A tyrosine perched on a loop just past the end of a helix is the landmark of this site on the target, a PqqD family protein from the Bacillus cereus group. The rest of the site is mostly helix and strand, and the binder is a nanobody.

The target's sequence: MIILYRINENVISTEVDGNTVLLDTKKSLYFSLDSLGKEIWTYLIEGKDIEQIRDQIYQSYEVDFDTVSKDVQSFCQALDSNGLIIREK

The starting nanobody: QVQLQESGGGLVQAGGSLRLSCAASGNISEIKYAGWYRQAPGKERELVAGIGSLGRTDYADSVKGRFTISRDNAKNTVYLQMNSLKPEDTAVYYCAVRDENLARGGSRYNYWGQGTQVTVSS

Folding the sequences together gives this model.
């Protein structure tokens, strides 16, 4: 099953002291990302689905596939649960 | 709650080595990102080394090639191996940890340790 997200239109990204921060402009909430989160966020903006994101990161790191798959899924679930991305139907 | 306990600090001669440990205990999830910071008297706290998801590391230029950060997720412990120590490395070293994929607000870390003194004499 392909899982595709789109960025919530109310969310913008910015850099604060070298950290990427997502701002929900409607709720006035903001969240900081780590380096992996920033990388995943970039691919989400490009329109990649979860499997594409997982594969892209897997190619870039010396880490086993199951670990990458879990970390990508967990990060996207955190974004979704906080309303920063929206799952396409 | 979560407590971070640093250990392994102390007095060492220039050129020597120390290994710092930061053990996380309490109600903590998996460590997602961790860092070592240091603060010398009269100076601002600075990042020394960080280690993130999938093992990506980051080092201050002043410690590259001398310090190595690592972690053991089974023990919820982060390490800093410090080799070829110099008097300018003298500082209180702090451990900081994130156990969430997203941190609310601008803060990079959820928890901070109390610090351990490292003193390098000539």
């Amino acid at each position: 099953m392909i899982i595709l997200y789109r960025i919530n239109e109310n969310v913008i990204s910015t850099e604060v002291d070298g950290n990427t921060v997502l701002l929900d402009t409607k709720k006035s909430l903001y969240f900081s990302l780590d380096s992996l989160g920033k990388e995943i966020w970039t691919y989400l903006i490009e329109g990649k689905d979860i499997e594409q994101i997982r594969d892209q990161i897997y190619q870039s790191y010396e880490v086993d596939f199951d670990t990458v798959s879990k970390d990508v899924q967990s990060f996207c679930q955190a974004l979704d649960s906080n309303g920063l991305i929206i799952r396409e139907k | 709650q979560v407590q971070l306990q640093e250990s392994g600090g102390g007095l060492v001669q220039a050129g020597g080595s120390l290994r710092l440990s930061c053990a996380a205990s309490g109600n903590i999830s998996e460590i997602k990102y961790a860092g070592w910071y240091r603060q010398a008297p009269g100076k601002e706290r600075e990042l020394v080394a960080g280690i993130g998801s999938l093992g990506r590391t980051d080092y201050a230029d002043s410690v590259k090639g001398r310090f190595t950060i690592s972690r053991d997720n089974a023990k919820n412990t982060v390490y800093l191996q410090m080799n070829s120590l110099k008097p300018e490395d003298t500082a209180v070293y702090y451990c900081a940890v994130r156990d969430e994929n997203l941190a609310r607000g601008g803060s990079r870390y959820n928890y901070w340790g109390q610090g351990t003194q490292v003193t390098v004499s000539s």

Nanobody residues are numbered sequentially, with no antibody scheme applied. Every structure here is predicted, and every effect comes from comparing computed interfaces rather than from measurement.

What happens when L54D puts an acid in place of a leucine in the nanobody's CDR2? The mutant is a poorer predicted binder than the starting design, which remains the running best. Neither settles into a reliable position on the target, so contacts cannot explain the difference.

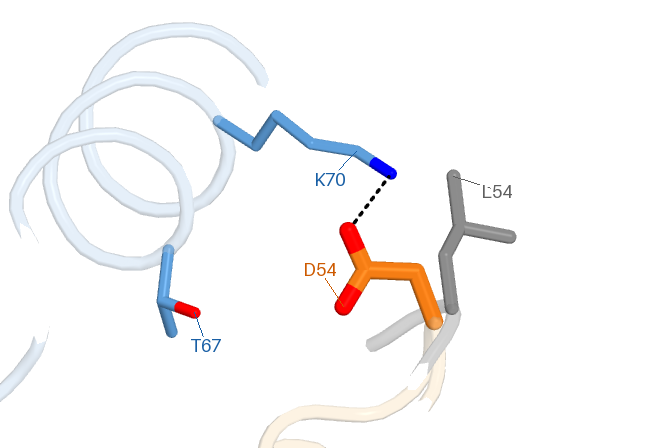
L54D near target T67 and K70, with the old binder laid onto the new pose, the old side chain gray, the new one orange and target residues blue. In every panel, a dashed line is a polar contact in that particular model; some don't hold up in repeat predictions, and the text doesn't count them.

How does a rigid proline fare at the same position, in L54P? It comes out behind in the prediction and is dropped. Proline restricts the backbone, but with the placement still uncertain, any structural explanation is a guess.

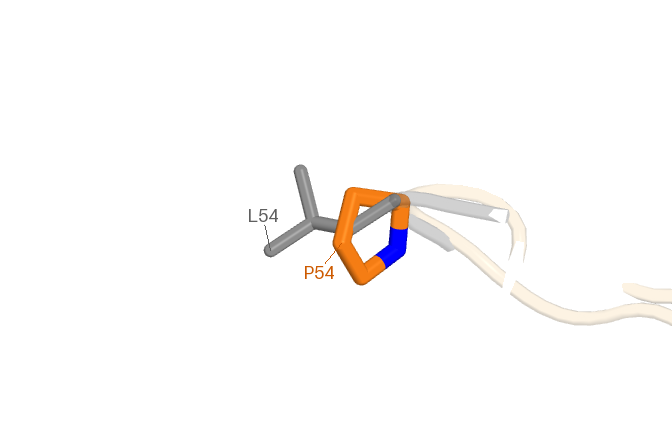
L54P, with the old binder laid onto the new pose and no target residue near enough to draw.

What does one extra methyl group do next door, in S53T? The prediction is essentially unchanged. The threonine is modelled hydrogen bonding to target D34 and resting against L36, yet these contacts bring no clear advantage, and the serine stays.

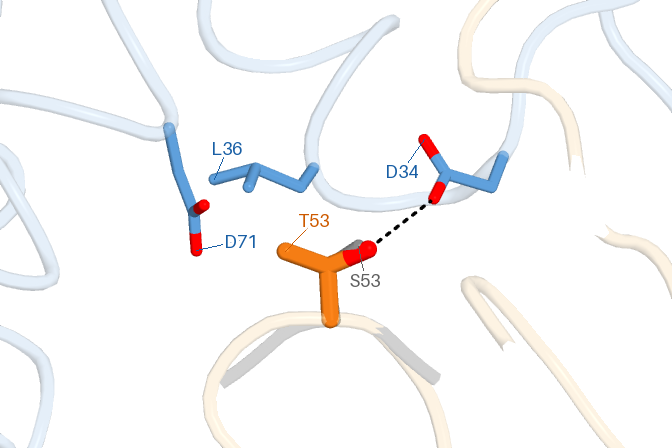
S53T with target D34, L36 and D71.

What if L54R brings a long, positive side chain to CDR2? The predicted effect is negative, and again there is no trustworthy pose to interpret. The starting design is still the running best.

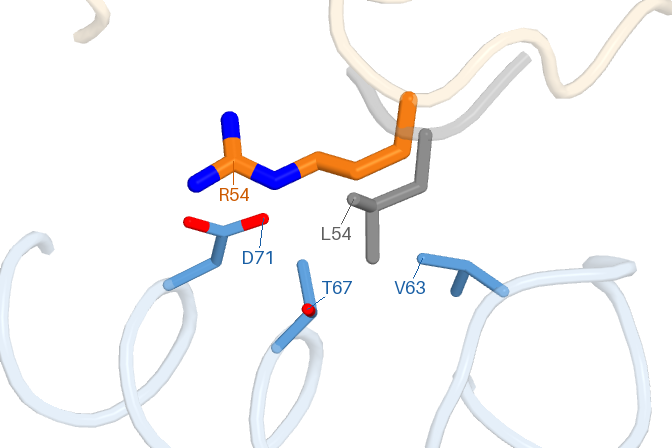
L54R near target V63, T67 and D71, with the old binder laid onto the new pose.

In CDR3, what comes of trading a small amide for a large aromatic ring with N101W? This mutation is predicted to strengthen binding greatly, and it gives a new running best. Where the starting design has no dependable placement, W101 now lies against target L36, D71, S74, F75 and A78 and hydrogen bonds to S74. Tryptophan probably suits this helical patch because it offers both a broad nonpolar face and a ring NH that can donate to a hydroxyl.

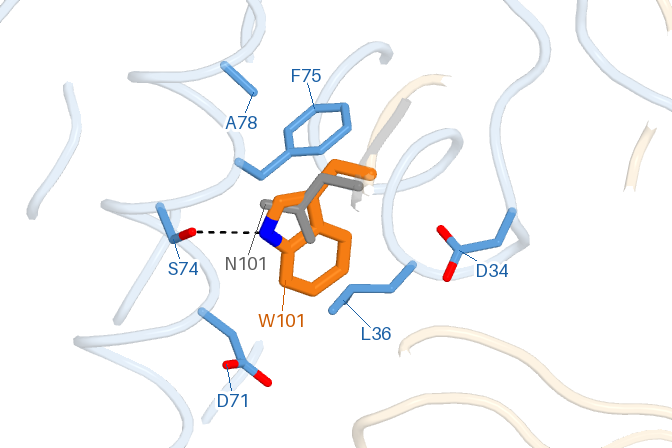
N101W with target D34, L36, D71, S74, F75 and A78.

Further along CDR3, how does R104P compare? It comes out about level, so the arginine is kept. R104 leans on target F31, whereas proline only grazes Y30 and F31. Either that packing is worth little or a stiffer loop makes up for its loss.

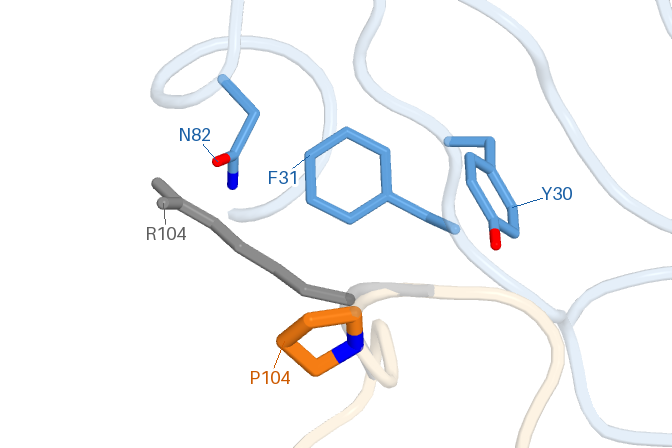
R104P with target Y30, F31 and N82.

What does Y33R, a ring exchanged for a positive charge, do in CDR1? It makes a better predicted binder and joins the running best. The tyrosine rests against target D34, while the arginine only brushes it, and elsewhere binder R108 gains packing against target N19. A positive charge near the acidic D34 may help, but no salt bridge appears, and the local contacts do not really explain the gain.

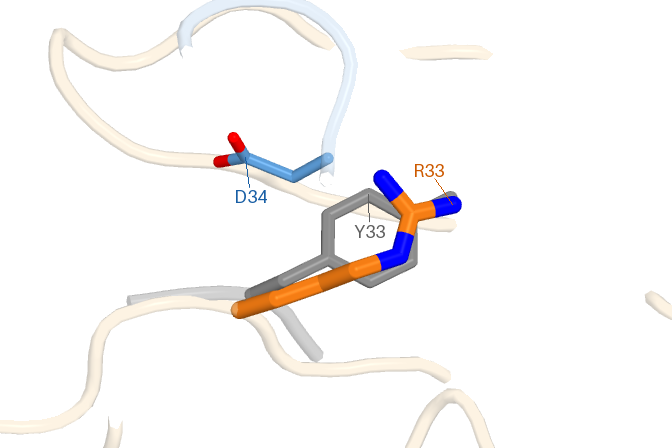
Y33R beside target D34.

And if R108L turns that CDR3 arginine into a leucine? The change is computed to be favorable and is carried forward. Arginine both hydrogen bonds to target N19 and lies against it; leucine gives up the bond, keeps the packing and adds contact with target D34. A compact nonpolar side chain seems to fit here, even though its neighbors are polar.

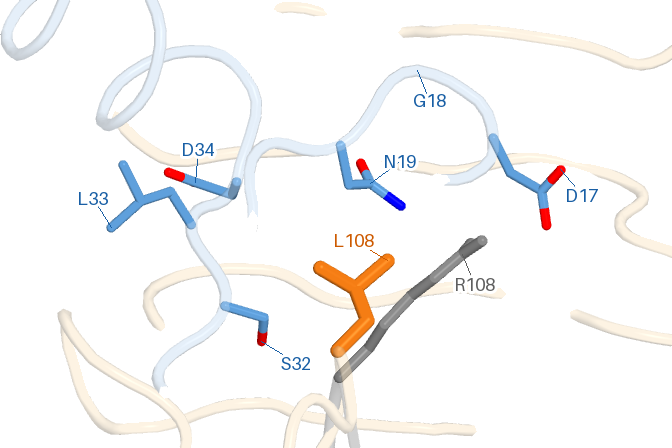
R108L with target D17, G18, N19, S32, L33 and D34.

What follows when W101Y exchanges one aromatic side chain for another? It is predicted to weaken binding, so tryptophan stays. Tyrosine still touches target D71, S74 and F75, and its hydrogen bond goes to D71 instead of S74, but it misses L36 and A78. The smaller ring apparently covers too little of the nonpolar patch.

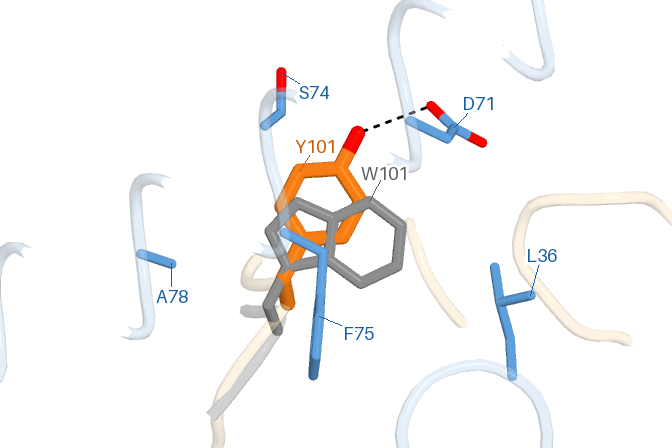
W101Y with target L36, D71, S74, F75 and A78.

Back in CDR2, now that the nanobody has a defined pose, what does L54T do? It comes out far behind in the prediction and is discarded. Leucine reaches target L36, Y61, V63, V68 and D71, while threonine reaches only L36. Binder R33 and L108 also lose their packing against target D34, and binder R98 loses a hydrogen bond to target S32. Underfilling this largely hydrophobic pocket seems to unsettle other parts of the interface.

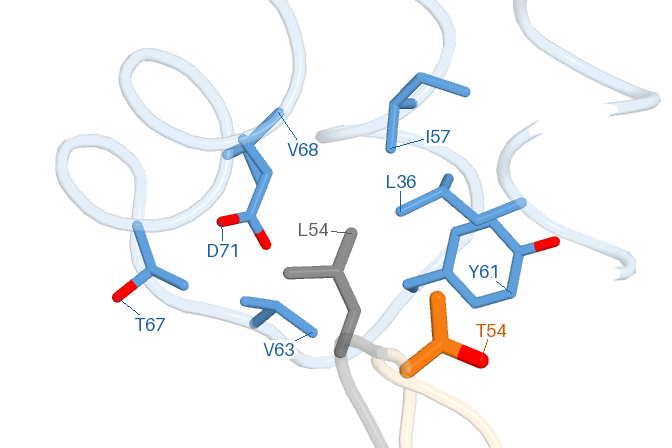
L54T with target L36, I57, Y61, V63, T67, V68 and D71.

What about L54V, which offers threonine's shape without the hydroxyl? This is a much poorer predicted binder than the running best, which keeps its leucine. Valine touches target L36 and Y61 but falls short of V63, V68 and D71. Binder W101 also slips off target A78, and binder L108 off target D34. Being nonpolar is evidently insufficient, and leucine's extra reach is the likely difference.

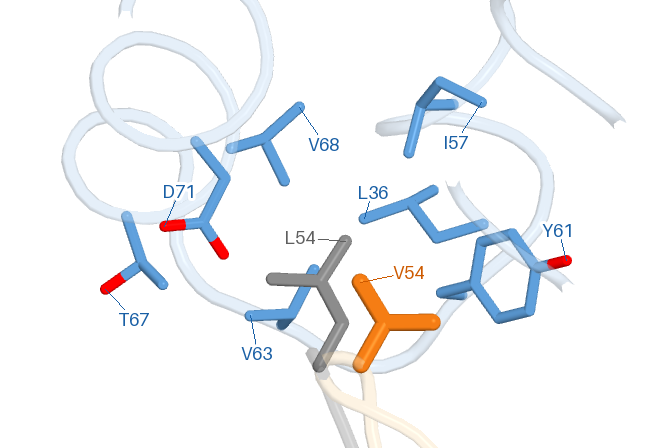
L54V with target L36, I57, Y61, V63, T67, V68 and D71.

How does CDR3 respond to a small, polar side chain in L108S? The predicted effect is negative, and the mutation is set aside. Leucine sits against target N19 and D34, but serine makes no lasting contact. Its hydroxyl could in principle bond to either residue, yet it is probably too short to get there.

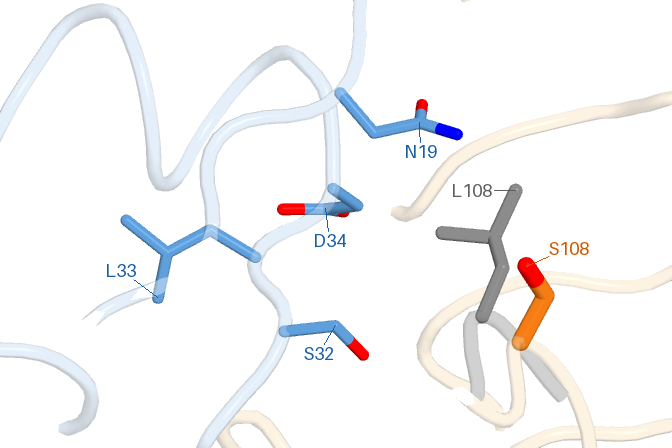
L108S with target N19, S32, L33 and D34.

What of a longer, acidic side chain there, with L108E? This round is computed to be unfavorable, so L108 remains. Glutamate merely skims target N19 and loses the contact with D34. It has length enough, which suggests that repulsion from D34, or the cost of pulling a charge out of water, is the trouble.

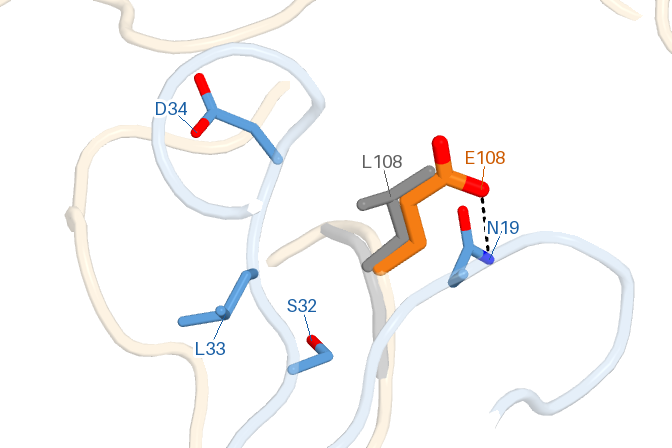
L108E with target N19, S32, L33 and D34.

What happens when A103L enlarges a side chain in the middle of CDR3? The mutant comes out ahead in the prediction and becomes the running best. Alanine and leucine make the same backbone-to-backbone hydrogen bond with target S32, and the new contact appears elsewhere, between binder R98 and target L33. The benefit may therefore be indirect, through the way the loop sits on the target's strand.

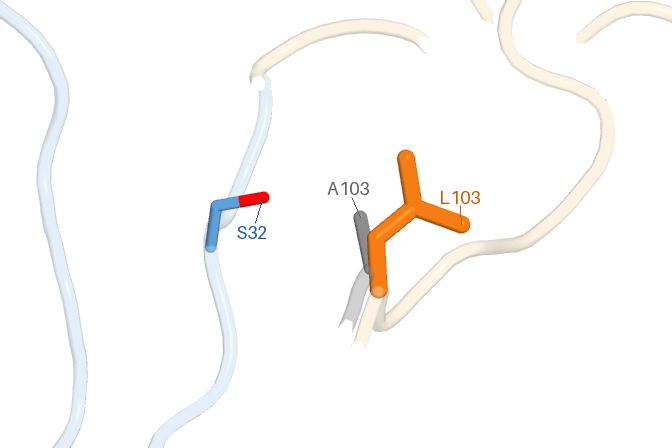
A103L beside target S32.

What if R98I replaces that arginine with a branched hydrocarbon? Binding is predicted to weaken sharply, and R98 is retained. Arginine hydrogen bonds to both the backbone and the side chain of target S32 and lies along L33 and D34, whereas isoleucine holds on to nothing. The backbone hydrogen bond to S32 from binder S107 gives way to one from G106, binder S53 gains a bond to target D71, and binder L54 picks up target V68. These shifts seem unable to replace arginine's reach and hydrogen bond donors.

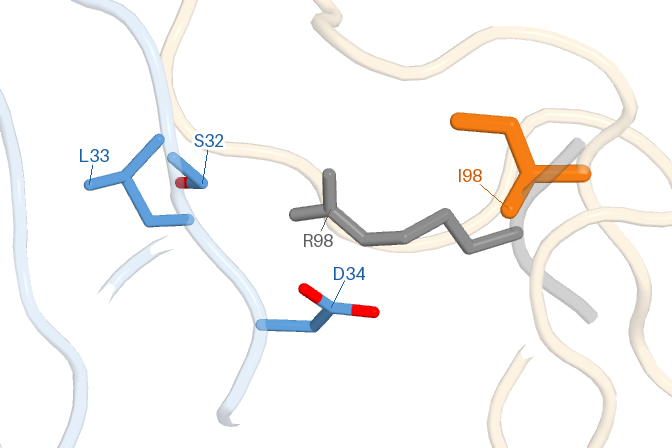
R98I with target S32, L33 and D34.

Does the position of a branch matter, as L103I changes leucine to its isomer? The prediction hardly moves, and leucine stays in the running best. Both residues keep the main-chain hydrogen bond with target S32. Taken with the earlier alanine, this suggests that bulk helps at this position while its exact shape matters little.

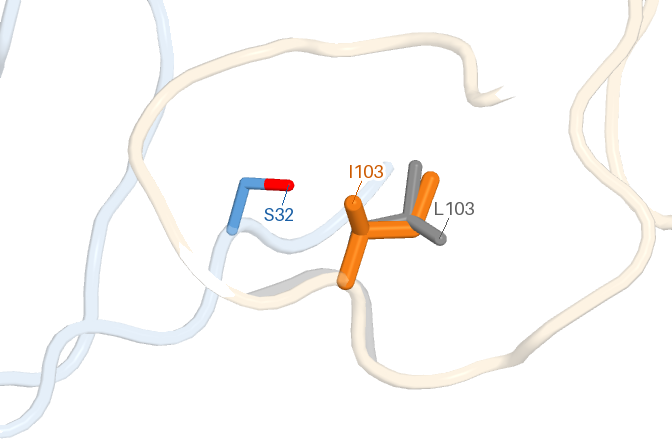
L103I beside target S32.

What does W101Q do, with a flexible amide in place of the rings? It yields a far poorer predicted binder and is not kept. Glutamine preserves the hydrogen bond to target S74 and the contact with F75, but loses the packing against L36, D71, S74 and A78. Since the bond survives, tryptophan's value probably lies mainly in its broad surface, as the tyrosine round also implies.

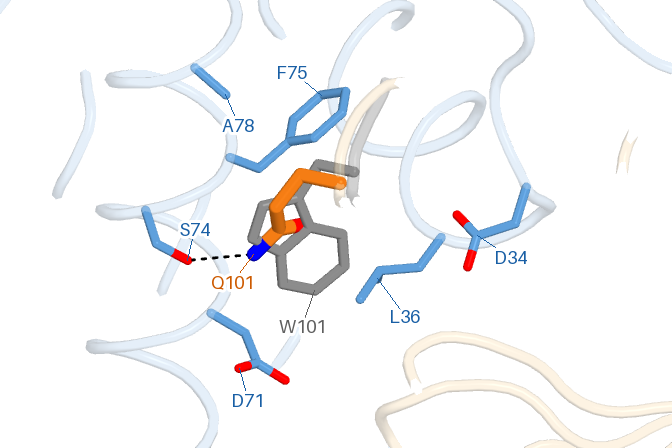
W101Q with target D34, L36, D71, S74, F75 and A78.

What is the effect of removing a negative charge from CDR2 with D58N? The predicted effect is neutral, and the aspartate stays. Neither side chain has a persistent contact with the target. Binder L54 gains contact with target V68, and the backbone of binder G106 bonds to target N19, without any clear benefit.

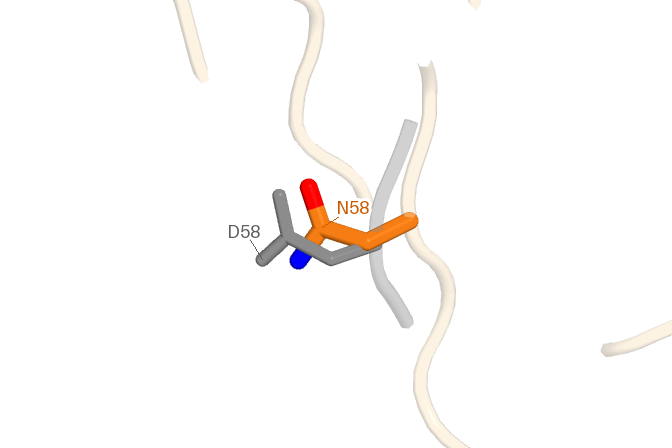
D58N, with no target residue near enough to draw.

The best design overall carries Y33R, N101W, A103L and R108L. It is a far better predicted binder than the start, and its interface is modelled with confidence.

Its sequence: QVQLQESGGGLVQAGGSLRLSCAASGNISEIKRAGWYRQAPGKERELVAGIGSLGRTDYADSVKGRFTISRDNAKNTVYLQMNSLKPEDTAVYYCAVRDEWLLRGGSLYNYWGQGTQVTVSS

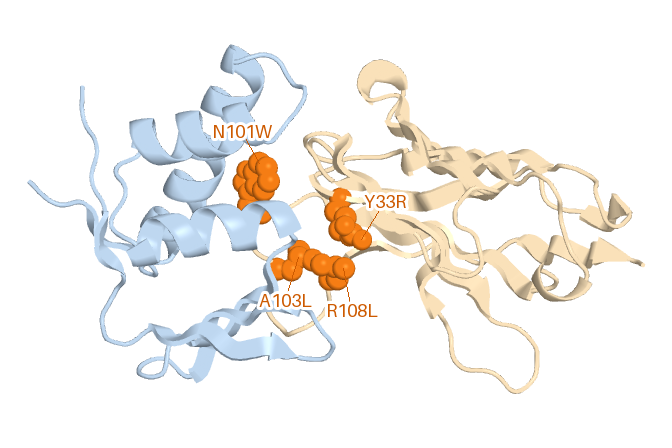
The whole final complex, with the target pale blue, the binder pale orange and the side chains that differ from the start as orange spheres.

So what does this target want from a binder? The predictions favor two hydrophobic anchors: a tryptophan at binder position 101, spread over target L36, D71, S74, F75 and A78, and a leucine at 54, reaching among target L36, Y61, V63 and D71. They also favor a polar anchor, arginine at 98, hydrogen bonded to target S32. In support, they prefer leucine at 108 against target N19 and D34, arginine over tyrosine at 33 beside target D34, and leucine or isoleucine at 103, where the backbone pairs with target S32.

Other modelled contacts are untested by mutation. Binder E30 and R56 form salt bridges with target K70 and E39 respectively, though E30 also lies near the like charge of target D71. Binder L102 nestles against target F31, A78, L79 and N82, and the backbone of binder G105 pairs with that of target Y30.

The predictions argue against smaller side chains at 101, against shorter or charged ones or proline at 54, against serine or glutamate at 108, and against a short hydrocarbon at 98. They favor a binder that covers the nonpolar patches fully while keeping its hydrogen bonds to the target's strand.